# Fitting a nanobody to a DUF4259 protein

This site on a DUF4259 domain-containing protein from Alteromonadales poses a mixed chemical problem. Acidic side chains, which need polar partners when buried, sit beside greasy helix surface and N-terminal loops with exposed backbone. Every structure and binding effect here is computed, not measured.

Target: MGAWGIGNFDNDSAGDWTYELGESSDLTVIENAINAVFEDDYIDSDIGCEALAAIDTLARVKGNFGKKDSYTENVDEWVSKYNFEPPKELIENAVKAAKAILGDQSELSDIWRATEYFDAWRIEVESVIERVGA

Starting nanobody: QVQLQESGGGLVQPGGSLRLSCAASGSISRIIYNGWYRQAPGKQREQVATIFISGKINYADSVKGRFTISRDNAKNTVYLQMNSLKPEDTAVYYCNALTAMSSGGLDESWGQGTQVTVSS

Numbering is sequential along each chain, not by an antibody scheme. Each trial makes substitutions in the incumbent, the best nanobody so far.

## The helix face and nearby loops

Trial 1 combines F52H and M101F. In CDR2, F52 rests against target D110 and I111, while the backbone of M101 in CDR3 hydrogen-bonds to target Y117. The variant is a drop, predicted to bind far worse. No reliable complex emerges. A smaller, more polar ring may cover I111 poorly, but either substitution could be responsible.

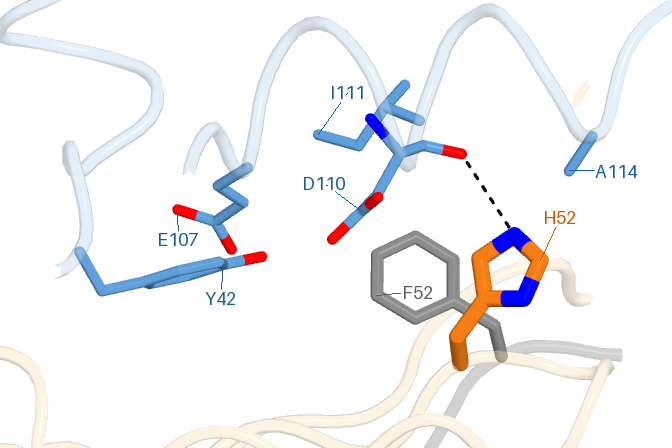
F52H near target E107, D110 and I111, with the old side chain gray, the new one orange and target residues blue. Only one of the repeated predictions is pictured each time, with dashes for its possible hydrogen bonds; the text goes by what most predictions agree on, which may be fewer bonds.

Trial 2 tries Y33P and G105N. Y33 in CDR1 hydrogen-bonds to target E107, and G105 in CDR3 grazes target A3, W4 and G5. The pair is predicted to be strongly unfavorable for binding. Its placement is uncertain too. Proline removes the hydrogen-bond donor and constrains the backbone, which may be the trouble.

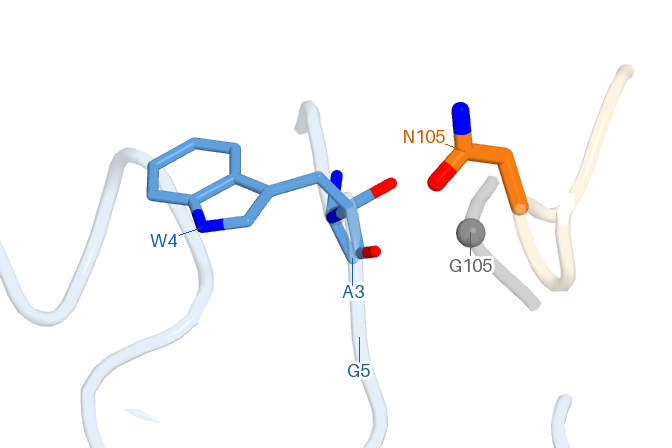
G105N beside target A3, W4 and G5.

Trial 3 makes S54N and N58H in CDR2. S54 has no lasting contact, while N58 touches and hydrogen-bonds to target Y42. Relative to the incumbent, the pair is expected to benefit binding, and both are carried forward. N54 still has no regular partner, and H58 stays against Y42 without the hydrogen bond. Ring-to-ring contact may suit that tyrosine, though the contacts don't settle it.

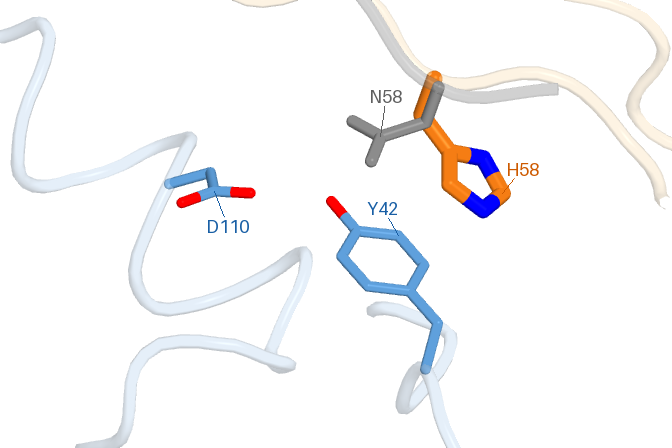
N58H with target Y42 and D110.

Trial 4 pairs I32L with F52H. I32 in CDR1 touches target I111 and A114, and F52 covers target D110 and I111. This one goes, with far worse predicted binding. L32 shifts to A114 and T115, and H52 hydrogen-bonds to E107, while Y33 loses its own bond there and leans on I111. CDR3 also loses contacts with T115 and Y117. Both substituted positions leave I111, suggesting that a new polar bond cannot replace their nonpolar cover.

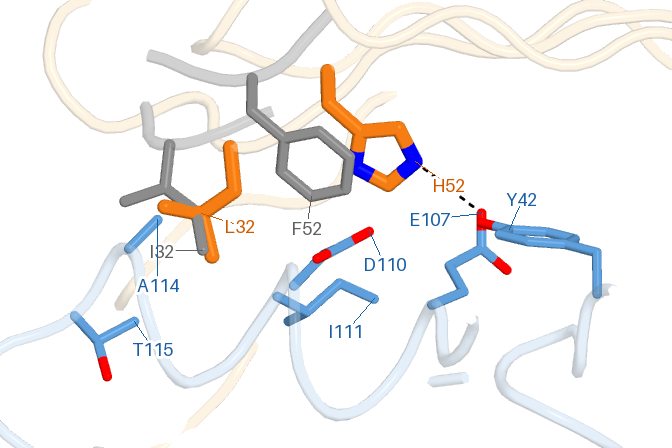
I32L and F52H among target E107, D110, I111, A114 and T115.

## The N-terminal pocket and the acidic edge

Trial 5 introduces G105M and L106Y. G105 only skims the target's N-terminal loop. L106 nestles among target M1, A3, I111 and W112, with a backbone-to-backbone hydrogen bond to A3. The pair is computed to be unfavorable for binding. M105 reaches W4, and Y106 keeps the backbone bond but trades M1 for G2. The Y33 bond to E107 and CDR3 contacts with T115 and Y117 disappear, so the added bulk may displace the nanobody.

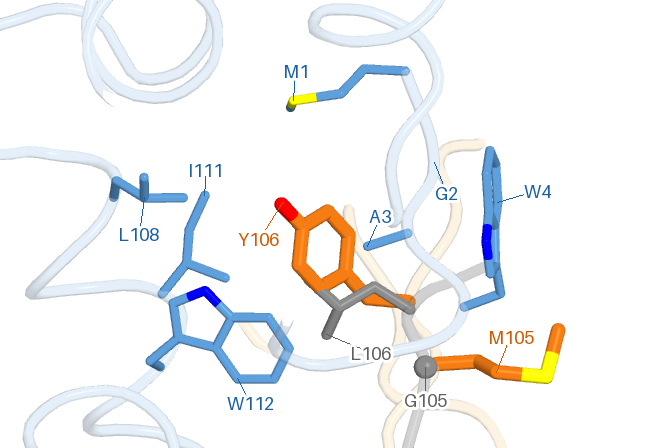
G105M and L106Y around target M1, G2, A3, W4, I111 and W112.

Trial 6 tests F52Y and L106P, altering the ring over target D110 and I111 and the leucine bonded to target A3. Against the incumbent, this is expected to be highly detrimental to binding. No dependable pose is found. Proline lacks a backbone NH and could disrupt the pairing with A3, though the new hydroxyl at 52 may also cost something.

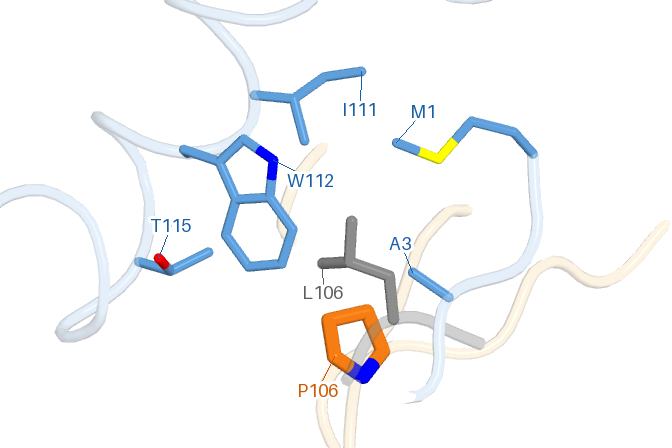
L106P laid onto the earlier design's pose, near target M1, A3, I111 and W112.

Trial 7 combines Y33L and L106F. Y33 bonds to target E107, and L106 occupies the pocket by target M1 and W112. The variant is a drop, modelled to bind worse. L33 touches I111 but cannot hydrogen-bond to E107, while F106 keeps the leucine's contacts and adds G2. The lost polar partner or a crowded pocket could explain it.

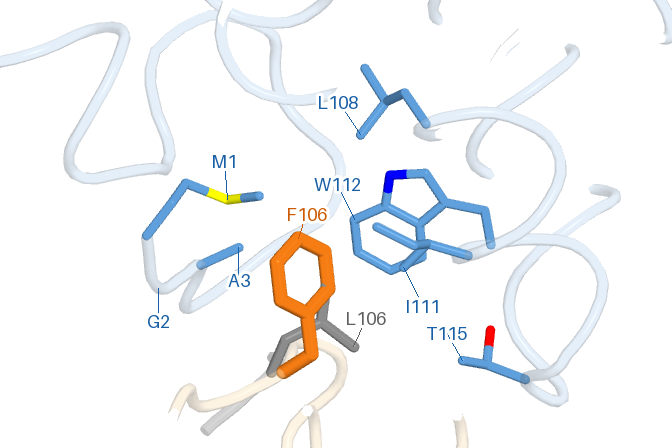
L106F among target M1, G2, A3, I111 and W112.

Trial 8 makes Y33K and H58M, replacing the partners of target E107 and Y42, respectively. The pair is predicted to be roughly neutral for binding, so the incumbent stays. K33 forms a salt bridge with E107, and M58 lies against Y42. Both seem to take over the old jobs, which would make a ring at 58 optional, although opposing effects could be cancelling.

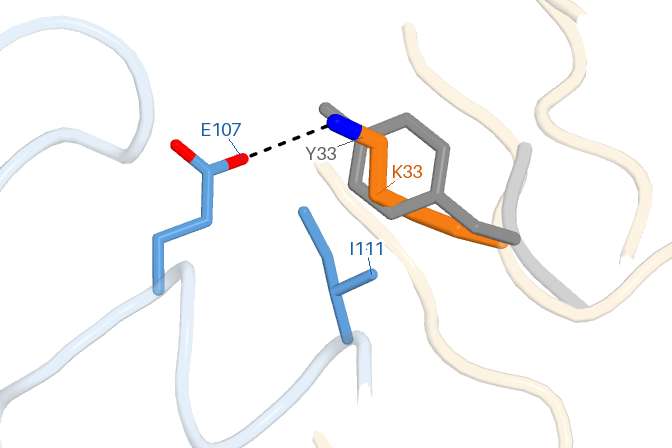
Y33K with target E107 and I111.

## CDR3 and its surroundings

Trial 9 tries L98I and G104A in CDR3. L98 touches target I111, and G104 brushes target G5, I6, W112 and Y117. The pair is predicted to improve binding over the incumbent, and both are kept. I98 still meets I111. A104 rests on Y117, and its backbone hydrogen-bonds to Y117 and to the backbone of G5. Alanine may steady the loop while filling a small gap, but its share is not isolated.

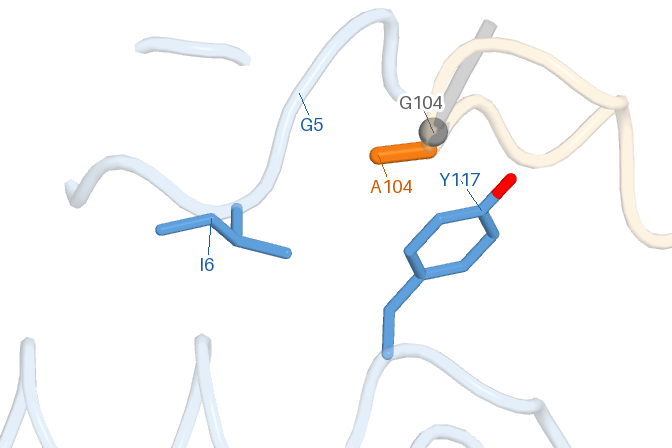
G104A beside target G5, I6 and Y117.

Trial 10 brings A100L, S103D and G105R. A100 touches target T115, S103 lightly meets target W4 and Y117, and G105 skims the target's N-terminal loop. The variant is a keeper, predicted to bind better, and all three carry forward. L100 spans T115 and Y117, R105 lies against W4, and D103 remains peripheral. A104 gains W112, while I32 leaves I111 and the backbone bonds from M101 and S102 to Y117 vanish. Broader coverage of the aromatic residues plausibly outweighs those losses.

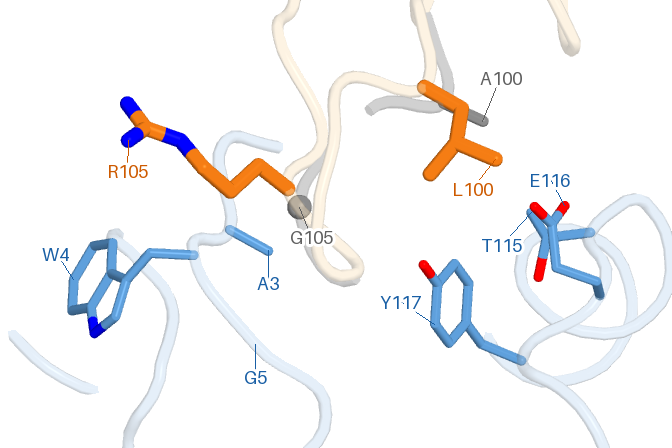
A100L and G105R with target W4, T115, E116 and Y117.

Trial 11 combines the reversion I98L with L106F. I98 touches target I111, and L106 now contacts target M1, A3 and W112. The pair is predicted to be unfavorable for binding. L98 retains I111, F106 adds I111 and T115, and I32 also reaches T115, but Y33 lets go of E107. The larger ring may gain contact at the expense of overall fit, though the reversion could matter too.

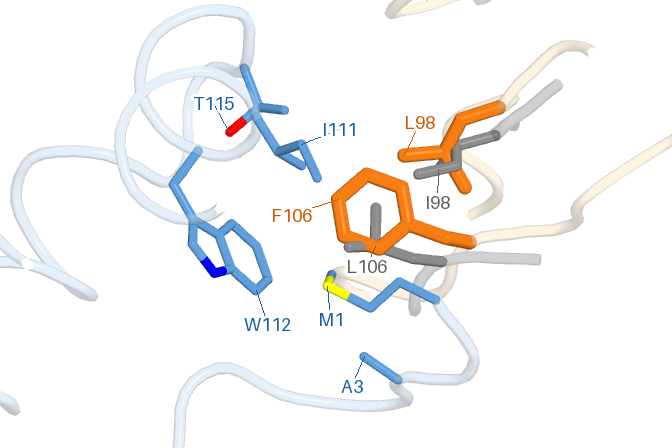
I98L and L106F near target M1, A3, I111, W112 and T115.

Trial 12 makes L100Y and D103L. L100 covers target T115 and Y117, and D103 sits at the fringe of target W4 and Y117. Compared with the incumbent, this is expected to harm binding severely. Both new residues keep the same neighbors, and A104 regains its backbone bond to G5, but the salt bridge from R30 in CDR1 to target E116 breaks. Tyrosine may be too bulky here, or losing the aspartate may unsettle the loop.

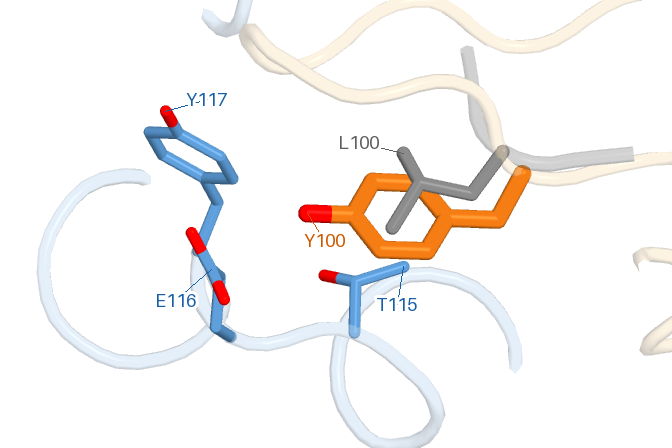
L100Y beside target T115, E116 and Y117.

Trial 13 tests N54L and L106W. N54 hardly reaches target R113 and A114, while L106 sits among target M1, A3 and W112. The variant is dropped, with much worse predicted binding. L54 now meets A114, W106 adds I111, and the nanobody's E108 gains a backbone-to-backbone bond with M1. These contacts don't explain the loss, though tryptophan may strain the pocket.

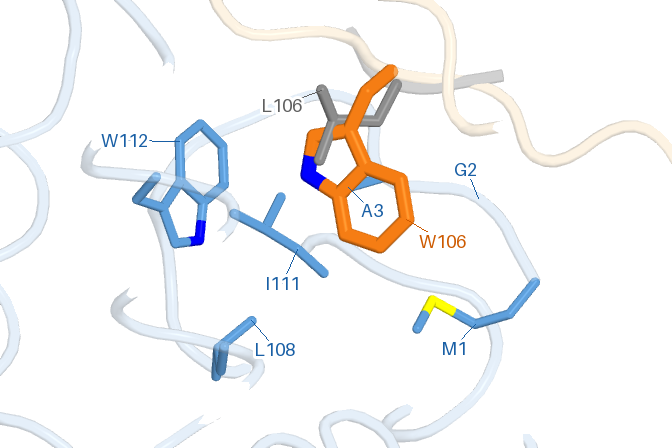
L106W among target M1, A3, I111 and W112.

Trial 14 combines F52D, I98L and L106A. F52 and I98 both touch target I111, F52 also meets target D110, and L106 fills the N-terminal pocket. The set is computed to be strongly unfavorable for binding. No credible complex is obtained. Aspartate would put a negative charge near D110, and alanine would leave the pocket underfilled, so there are several likely culprits.

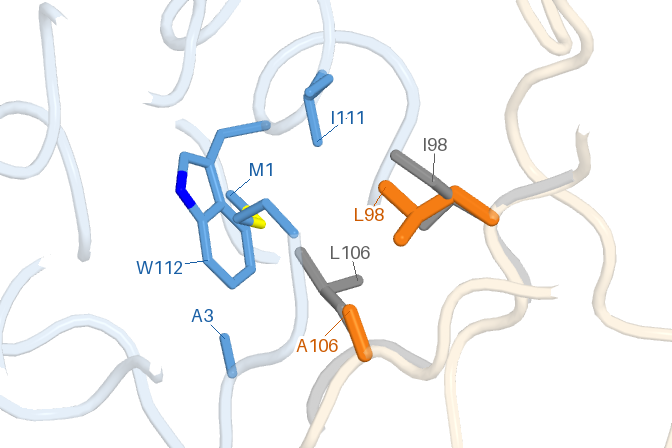
I98L and L106A laid onto the earlier design's pose, with target M1, A3, I111 and W112.

Trial 15 makes L100T and E108N. L100 covers target T115 and Y117, and the nanobody's E108 touches target M1 and hydrogen-bonds to its backbone. Relative to the incumbent, the pair is predicted to weaken binding, so it is rejected. N108 preserves the M1 interactions, but T100 scarcely reaches either neighbor. A104 regains the G5 bond, while R30 loses E116. Threonine is probably too short and polar for this patch.

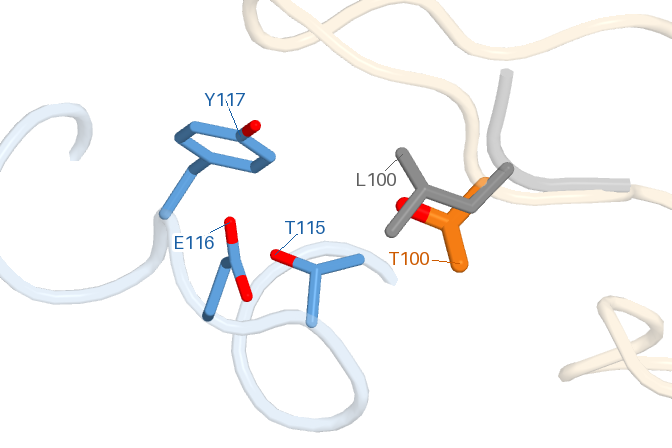
L100T near target T115, E116 and Y117.

## The whole interface

The best design is the one from trial 10, carrying S54N, N58H, L98I, A100L, S103D, G104A and G105R. It is predicted to bind far better than the starting nanobody, with a confidently modelled interface.

Final nanobody: QVQLQESGGGLVQPGGSLRLSCAASGSISRIIYNGWYRQAPGKQREQVATIFINGKIHYADSVKGRFTISRDNAKNTVYLQMNSLKPEDTAVYYCNAITLMSDARLDESWGQGTQVTVSS

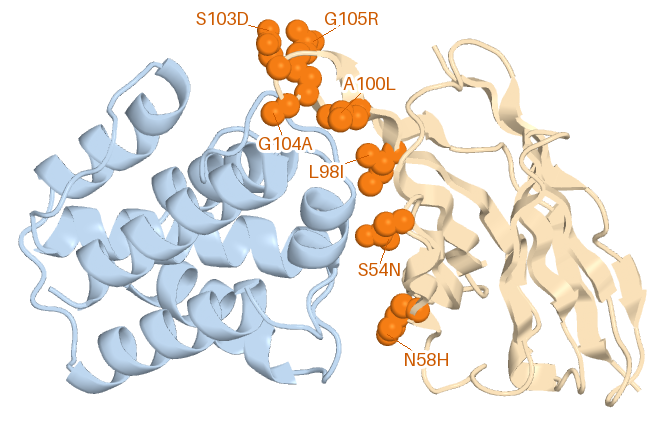
The final complex, with the target pale blue, the nanobody pale orange and side chains that differ from the start as orange spheres.

The predictions favor a closely fitted hydrophobic center, though substitutions were always tested in groups, so individual preferences remain inferences. F52 and I98 cover target I111, I32 meets target A114, and L106 fills the N-terminal pocket while pairing with the backbone of target A3. Every variant replacing F52 or L106 fares worse. Around the target's aromatics, the favored combination is a medium aliphatic L100 and a small A104 at Y117, a long R105 at W4, and histidine, or perhaps methionine, at 58 for Y42.

The acidic rim appears to want donors and positive charge: R30 for target E116, K56 for target D110, and framework Q47 plus tyrosine, or perhaps lysine, at 33 for target E107. The nanobody's E108 adds a hydrogen bond to the target's M1 backbone. The predictions argue against proline at 33 or 106, polar replacements at 52, aromatic or undersized residues at 100 and 106, and treating extra contacts as proof of a better fit.